# Shaping a minibinder against ribosomal silencing factor RsfS

The starting design is a helical minibinder of 88 residues that rests its first and third helices against RsfS, the ribosomal silencing factor from Gammaproteobacteria. All structures and binding effects here are computed estimates, which only experiment could confirm.

Target sequence: MSDITTLTSAVSPLAATQLSTEQLRDLVIDAMEDLKAQDISVLDVRAISDVTDIMIIASGASNRQVAAIANNVVEKAKAQGQQPVGTEGENNSEWVLVDLGDVIAHVMQPEVRAFYQLEKLWETAPEQVVNELASR

Starting binder sequence: RRRRRQRFIKMMILMLQIFVNPMENLGLSEEDIEELKEMMLEMMEAELEELEELEEEEEEEAEEAASIFFDDFVKYFRGRIEYLAANQ

Here is the predicted structure of the unmutated complex.
């Protein structure tokens, strides 16, 4: 007599291994906020970059905090089934880059962030109100 | 695995895009900017060729080499940019 063990509810979640770009963006922001990353900037770079959709830049005050923030991004992504494509810069932790495919996270000390000014690349369209205000 | 090539090329494109900012913001001459870009490309291409020579069984060695290259590349070119900016 075999007990057909009733595993009736274990079927559906298998398809949830791929996060949307927006889900991944939000996951990264939450992971950065968890460890009190400062000055989180989220930049849609699809118009100017062929390598990713979104870049997220945040600051940690020390190399320890930078490393911890970046590791939390990696761990949270893995917990949701998103395996990082790669991580660079962990050894000296002045700048750690976490490539998640559609999203790339940059965690930097403030001095390093000021040197590279990554936000400048993505300010190619300054705050132009496309005032196609529907008032027409 | 040949995915090394794709990942490294993605990193090459990112580094070139990112490093242009400090070159321009610190006022390096167009000649210096072009020379630095050529050096970056030469270094990245040389590293890619070396990574591609490693066998599939050597994937951990390839990952370590790429990580070391990234750290060295960033340190070297930030130093070059700061030096050139200070001496213009």

On helix 1, binder Arg7 hydrogen-bonds to the backbone of target Val85, while binder Lys10 bonds to the backbone of target Val51 and forms a salt bridge with target Asp99. The binder's Ile13, Leu14, Met15, Ile18 and Phe19 cover a largely hydrophobic surface made of target Val51, Trp95, Ile104, Tyr116 and Leu118. Farther along, binder Asn21, Pro22 and Asn25 meet the target segment from Phe115 to Leu121.

Helix 3 runs past target Glu88, Asn91 and Trp95, then gathers its own Arg78, Ile81 and Glu82 around target Phe115. Each design is built on and compared with the reference, meaning the best design so far, which is initially this starting binder.

## E82F

On the matter of E82F, predicted binding suffers. Binder Glu82 lies against target Phe115, and phenylalanine keeps that contact, while binder Arg78 gains a salt bridge to target Glu94. An aromatic pairing and an added salt bridge both look attractive, so the contacts do not explain the decline. Glu82 stays.

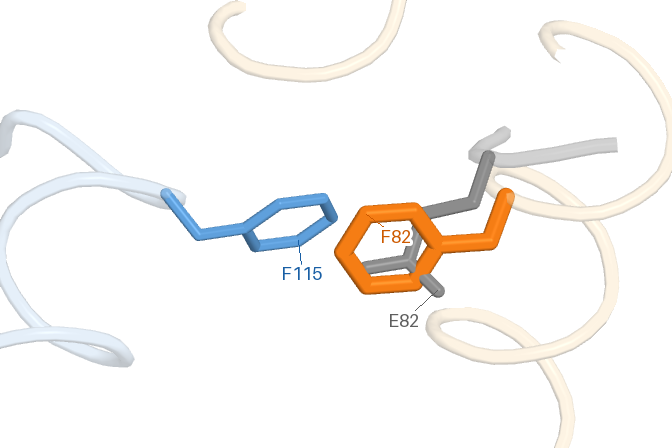
E82F beside target Phe115, with the old side chain in gray, the new one in orange and the target in blue. In every panel, a dashed line is a polar contact in that particular model; some don't hold up in repeat predictions, and the text doesn't count them.

## K10H/F19M/N21W/I81W

With K10H/F19M/N21W/I81W in place, the binder is predicted to underperform the reference by a wide margin. It cannot be placed reliably on the target, so only the old contacts offer clues. Histidine is shorter than binder Lys10 and mostly uncharged, which probably costs the salt bridge to target Asp99. Tryptophan is unlikely to reproduce the hydrogen bonds from binder Asn21 to the target backbone. No substitution can be blamed individually, and none is kept.

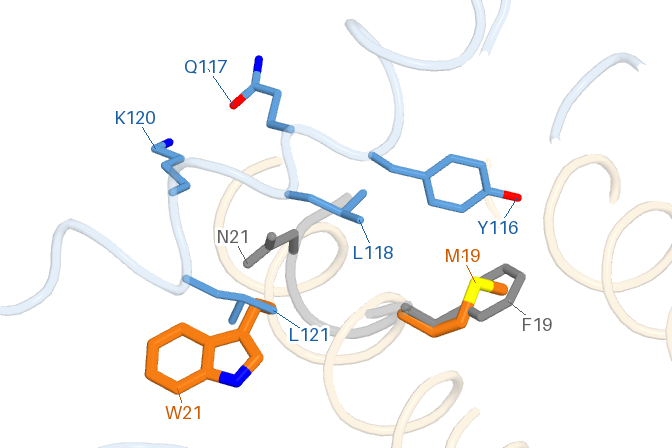
N21W and F19M, overlaid on the earlier design's position, with target Tyr116, Gln117, Leu118, Lys120 and Leu121.

## Q17L

As a result of Q17L, computed affinity decreases sharply. Binder residue 17 only grazes target Ser49 and Leu121 in either form. The changes appear elsewhere: binder Met15 leaves target Trp95, and binder Asn21 loses its bond to the target Tyr116 backbone and its contact with target Leu121. These losses may outweigh a new contact between binder Leu16 and target Leu133. The reference stands.

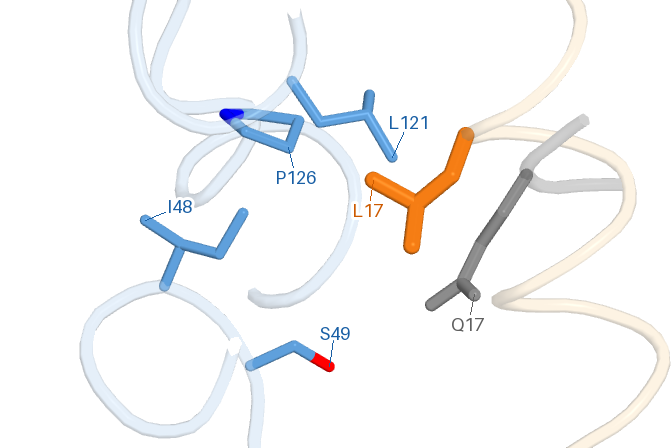
Q17L with target Ile48, Ser49, Leu121 and Pro126.

## L14W/S67H/D71N/R78L

L14W/S67H/D71N/R78L is expected to make this a much looser binder than the reference. Binder Leu14 sits against target Val51 and Ile104, whereas the tryptophan meets target Tyr116 in a different binding arrangement. All the substituted helix 3 positions lose steady contact, including the hydrogen bond from binder Asp71 to target Asn91. The indole may be too large for the leucine's site, though its effect is not isolated. The set is discarded.

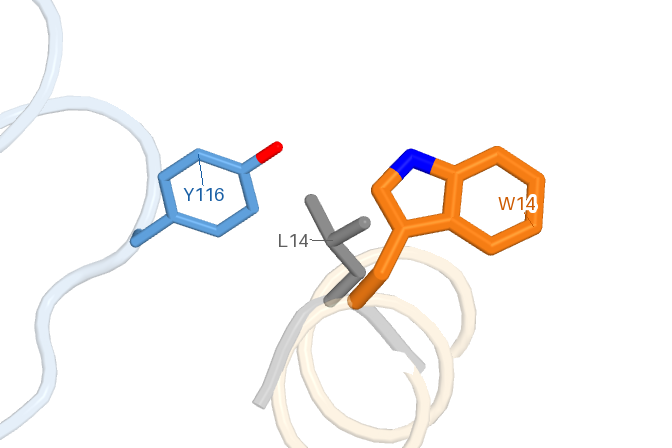
L14W near target Tyr116, with the old binder overlaid on the new arrangement.

## F19H

For F19H, predicted binding to the target is far lower, and no dependable placement emerges. Binder Phe19 rests against target Tyr116. Histidine keeps a flat ring but is smaller and more polar, which suggests that this site needs hydrophobic surface as well as ring shape. Phe19 is retained.

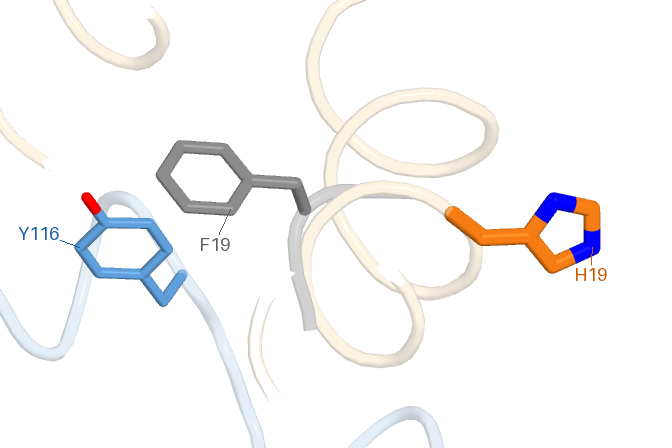
F19H, overlaid on the earlier design's position, beside target Tyr116.

## R7I/Q17L/P22A/N25F

In the case of R7I/Q17L/P22A/N25F, modelled binding improves. Binder Ile7 stays against target Val85 without the arginine's hydrogen bond. Binder Ala22 keeps the proline's contact with target Tyr116 but gives up target Phe115. Binder Phe25 trades hydrogen bonds to target Gln117 and Lys120 for packing against both. Elsewhere, binder Lys10 loses close packing with target Asp99, as does binder Leu14 with target Val51.

Alanine generally suits a helix better than proline, and a phenyl ring can cover the methylene groups of long polar side chains. Either might help, but the credit cannot be divided. Binder Leu17, unfavorable alone, remains at the fringe and is tolerated in this company. The design becomes the reference, with the whole set carried forward.

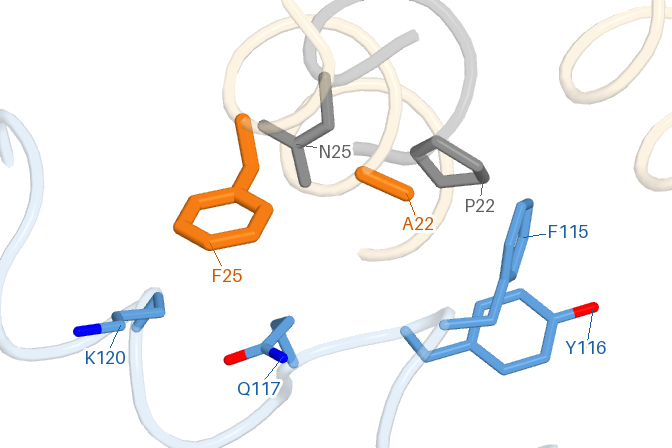
N25F and P22A with target Phe115, Tyr116, Gln117 and Lys120.

## L26H

With L26H in place, the binder is predicted to outperform the reference. Binder Leu26 touches target Phe115, and histidine preserves that contact while adding a hydrogen bond to the same residue's backbone. Binder Lys10 also regains its packing with target Asp99. A ring that can both pack and satisfy a backbone polar group plausibly explains the gain. His26 is carried into the new reference.

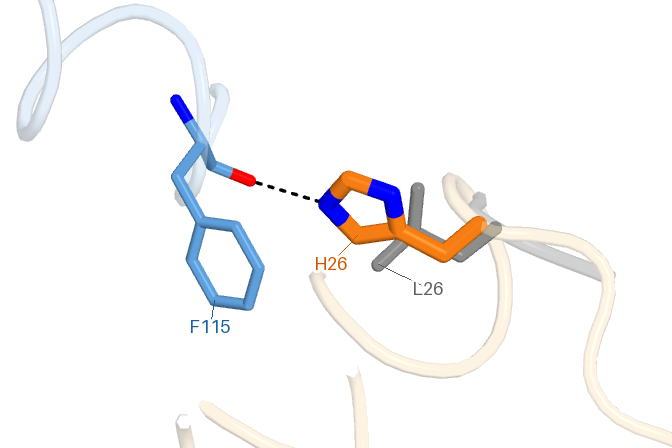
L26H beside target Phe115.

## K10F/I13V/N21R/F70H

As a result of K10F/I13V/N21R/F70H, expected affinity falls steeply, and the binder's position becomes uncertain. In the reference, binder Lys10 bonds to the backbone of target Val51 and Gly101 and pairs with target Asp99, none of which a phenylalanine side chain can do. Arginine may also be too long to replace binder Asn21 against the target backbone. These are plausible causes within a combined change, which is dropped.

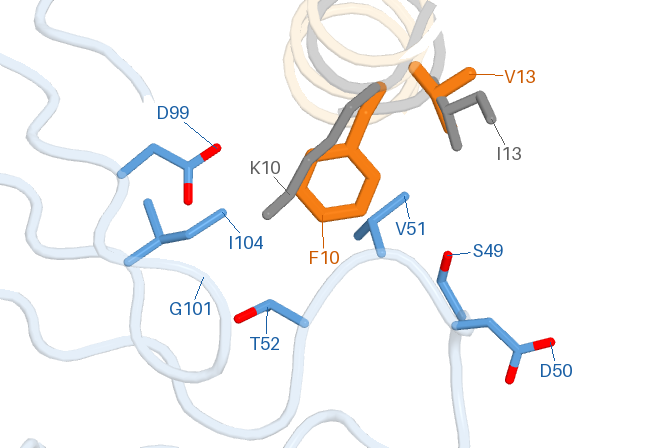
K10F and I13V, overlaid on the earlier design's position, with target residues including Val51, Asp99, Gly101 and Ile104.

## V74I

V74I is predicted to leave binding neither appreciably tighter nor looser. Both side chains lie against target Trp95, so there seems to be room for the extra carbon. Contacts of binder Ile13, Met15 and Phe70 with target Val51, Trp95 and Gly89, respectively, lapse at no evident net cost. The reference keeps Val74.

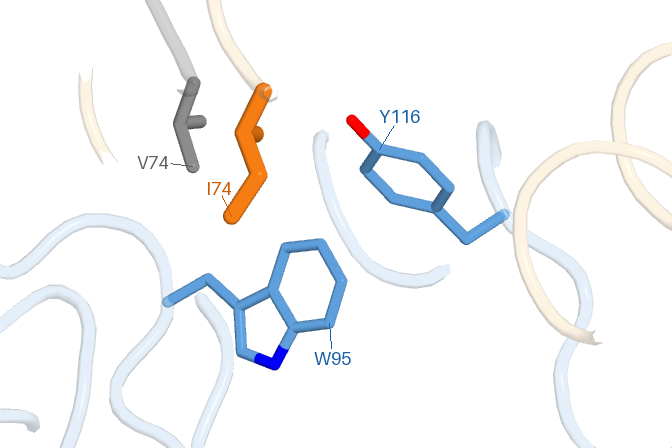
V74I with target Trp95 and Tyr116.

## K10N/L17E/F25N/D71H

For K10N/L17E/F25N/D71H, computed binding is much lower. Binder Asn10 still touches target Val51 but lacks the lysine's backbone bonds and salt bridge. Binder His71 loses the bond to target Asn91, binder Glu17 stays peripheral, and binder Asn25 restores a hydrogen bond to target Gln117 at the expense of the aromatic ring. Loss of the lysine's network is a likely contributor, although not an isolated one. Nothing is carried forward.

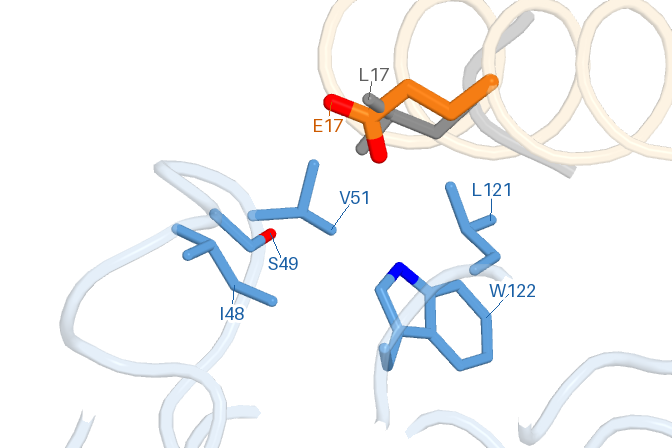
L17E with target Ile48, Ser49, Val51, Leu121 and Trp122.

## E47G

As for E47G, predicted binding is essentially unaffected. Binder position 47 lies on helix 2 and has no lasting contact with the target before or after. Glycine can destabilize a helix, but no such cost shows in this comparison. The reference keeps Glu47.

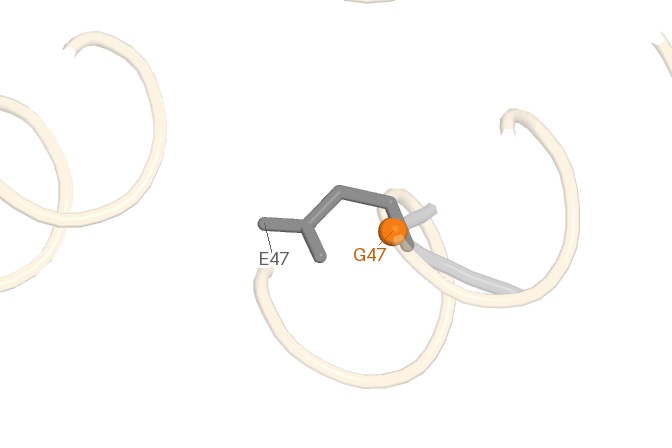
E47G, with no target residue close enough to draw.

## E34A

With E34A in place, the binder roughly matches the reference in modelled binding. Neither glutamate nor alanine engages the target from this helix 2 position, and both suit a helix, which probably explains the tolerance. The substitution is not adopted.

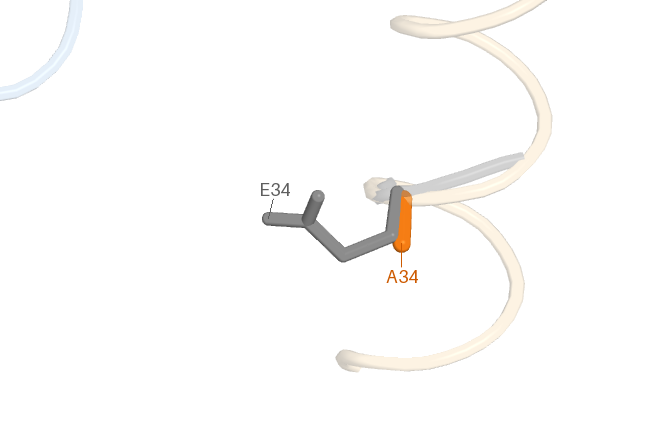
E34A, with the old binder overlaid on the new model and no target residue in range.

## K37L

Following K37L, computed affinity holds about level. A charged side chain on binder helix 2 becomes hydrophobic, but neither finds a steady partner on the target, so the added nonpolar surface presumably has nothing there to bury against. Lys37 stays.

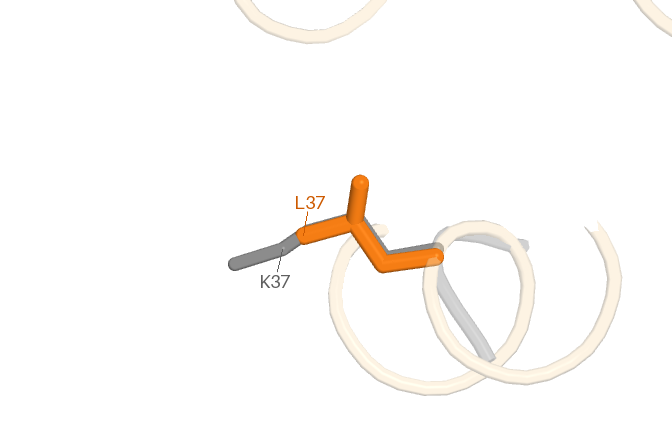
K37L, too far from the target for any of its residues to be drawn.

## R1G/L17F/N21E/R78K

R1G/L17F/N21E/R78K is expected to give a far looser binder than the reference. The binder shifts, bringing its Phe17 against target Phe115 and Tyr116, while its Lys78 disengages and its first residue remains uninvolved. Binder Glu21 merely brushes target Lys120, without the asparagine's bonds to the backbone of target Tyr116 and Gln117. Binder Met11 also loses target Leu97, and binder Phe25 loses target Lys120.

A carboxylate cannot donate hydrogen bonds as an amide does, and the new ring may pull the helix out of register. These possibilities cannot be separated, and the design is set aside.

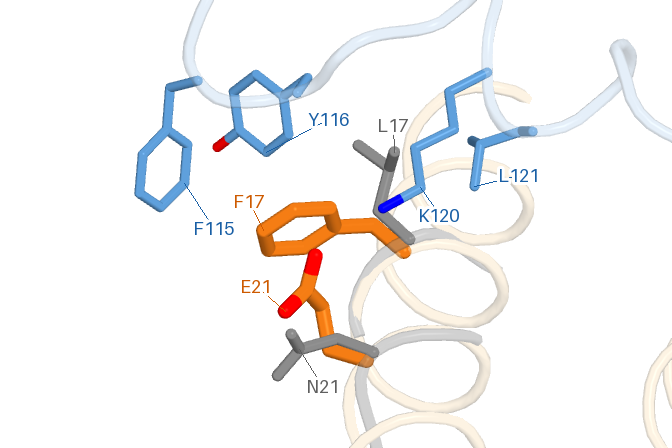
N21E and L17F with target Phe115, Tyr116, Lys120 and Leu121, the old binder overlaid on the new arrangement.

## R1E/M11L/F25P/A66Y

For R1E/M11L/F25P/A66Y, predicted binding is far lower. Binder Pro25 retains the phenylalanine's contact with target Gln117 but not with target Lys120. Binder Leu11 keeps target Glu88 and exchanges target Leu97 for Asp99, binder Tyr66 settles against target Glu88, and binder Met15 leaves target Trp95. The binder's first residue stays out of the interface. Proline lacks a backbone amide hydrogen and may distort helix 1, though the other substitutions could share the blame. The reference is unchanged.

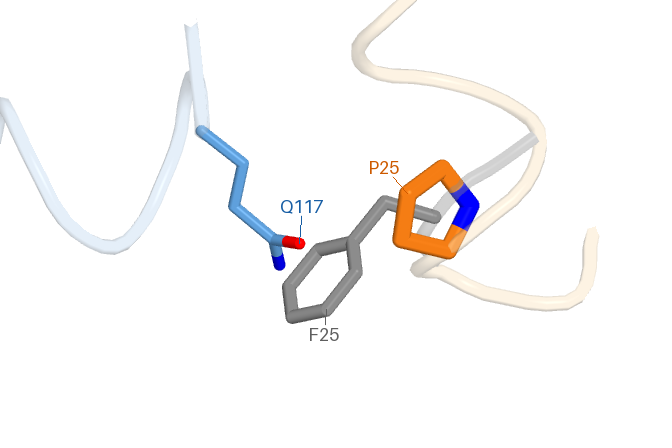
F25P beside target Gln117, with the old binder overlaid on the new model.

## D32N

On the matter of D32N, modelled binding suffers badly. Neither side chain makes steady target contact from helix 2, yet the binder shifts and its Lys10 loses the bond to the target Gly101 backbone. The contacts do not explain how so conservative a substitution has this effect. Binder Asp32 is kept.

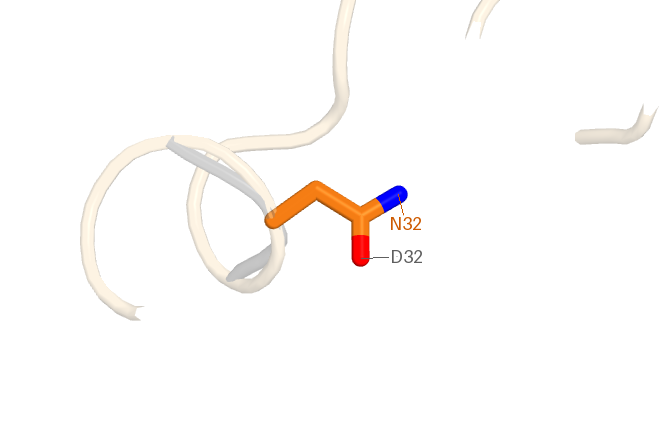
D32N, with no target residue near enough to show.

## L14V/F19L/F70I/E82K

With L14V/F19L/F70I/E82K in place, the binder is predicted to fall far short of the reference. It docks differently: binder residue 14 moves from target Leu97 and Ile104 to Trp95 and Tyr116, and binder residue 19 from target Tyr116 to Leu133. Binder Ile70 now meets target Tyr116, and binder Lys82 is clear of target Phe115. Shrinking several hydrophobic side chains together may spoil the fit that sets the original orientation. None is retained.

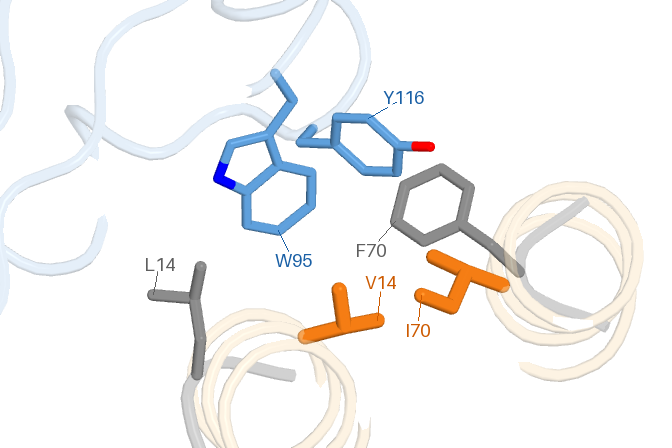
L14V and F70I with target Trp95 and Tyr116, the old binder overlaid on the new arrangement.

## R78K

After R78K, expected affinity holds roughly steady. Lysine preserves the contact of binder Arg78 with target Phe115 and also reaches target Tyr116. Both offer a long aliphatic stem with a positive tip, which may make them interchangeable here. This substitution alone therefore seems insufficient to explain the decline with R1G/L17F/N21E/R78K. The reference keeps Arg78.

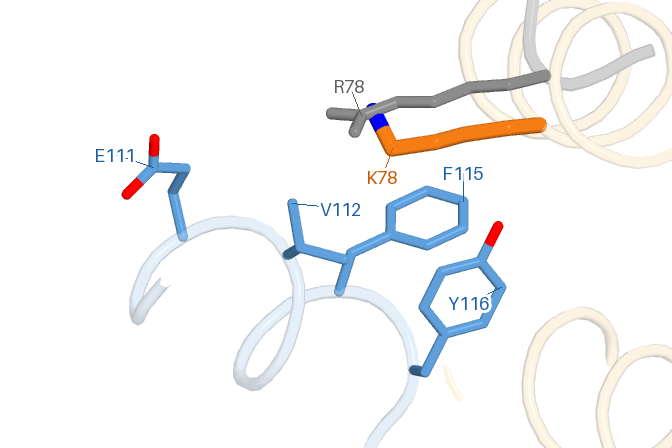
R78K with target Glu111, Val112, Phe115 and Tyr116.

## I7F

I7F is predicted to make a looser binder than the reference. Binder Ile7 rests on target Val85, while phenylalanine also reaches target Gly86, Glu88 and Asp99. Broader contact need not be favorable: the ring may screen acidic groups from water or crowd the salt bridge of binder Lys10. Ile7 stays.

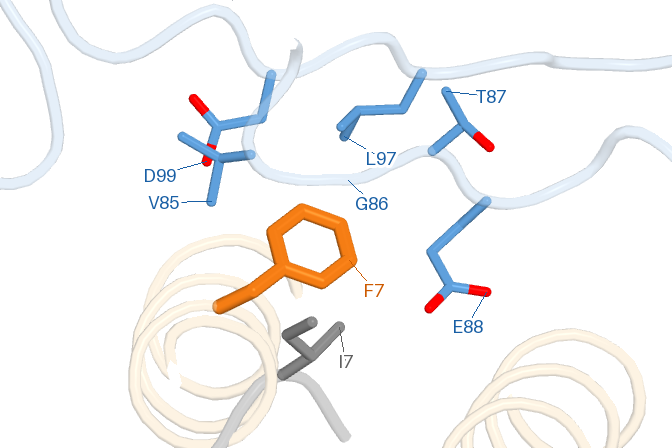
I7F with target residues including Val85, Gly86, Glu88 and Asp99.

## R7I/Q17L/P22A/N25F/L26H

The best design overall carries R7I/Q17L/P22A/N25F/L26H, all on helix 1. It is predicted to bind far better than the starting design, and its interface is modelled with confidence.

Final binder sequence: RRRRRQIFIKMMILMLLIFVNAMEFHGLSEEDIEELKEMMLEMMEAELEELEELEEEEEEEAEEAASIFFDDFVKYFRGRIEYLAANQ

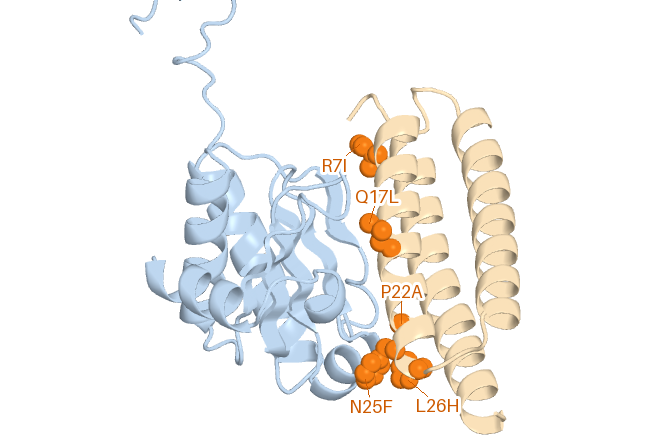
The final complex, with the target in pale blue, the binder in pale orange and side chains that differ from the start as orange spheres.

## What RsfS wants from a binder

The predictions favor a helix with a hydrophobic middle and polar anchors on either side. Binder Leu14, Met15, Ile18 and Phe19 cover the surface around target Trp95, Leu97, Ile104 and Tyr116, with the most direct evidence supporting a nonpolar ring at binder position 19. On one side, a long cationic residue at binder position 10 reaches target Asp99 and nearby backbone. On the other, a small amide at binder position 21 and histidine at 26 bond to the backbone from target Phe115 to Gln117. The histidine's benefit is isolated, whereas support for positions 10 and 21 comes from combined substitutions.

Binder Ile7, Leu17, Ala22 and Phe25 are favored as a group. Helix 3 supplies further cover, accepting valine or isoleucine at position 74 against target Trp95, and arginine or lysine at 78 against target Phe115.

On the binder, the predictions argue against histidine at 19, phenylalanine at 7 or 82, leucine at 17 without its accompanying substitutions, and combinations that remove the polar anchors or resize the hydrophobic middle. Helix 2 tolerates the substitutions tried at 34, 37 and 47, but the predictions favor keeping Asp32, even though it lies outside the interface.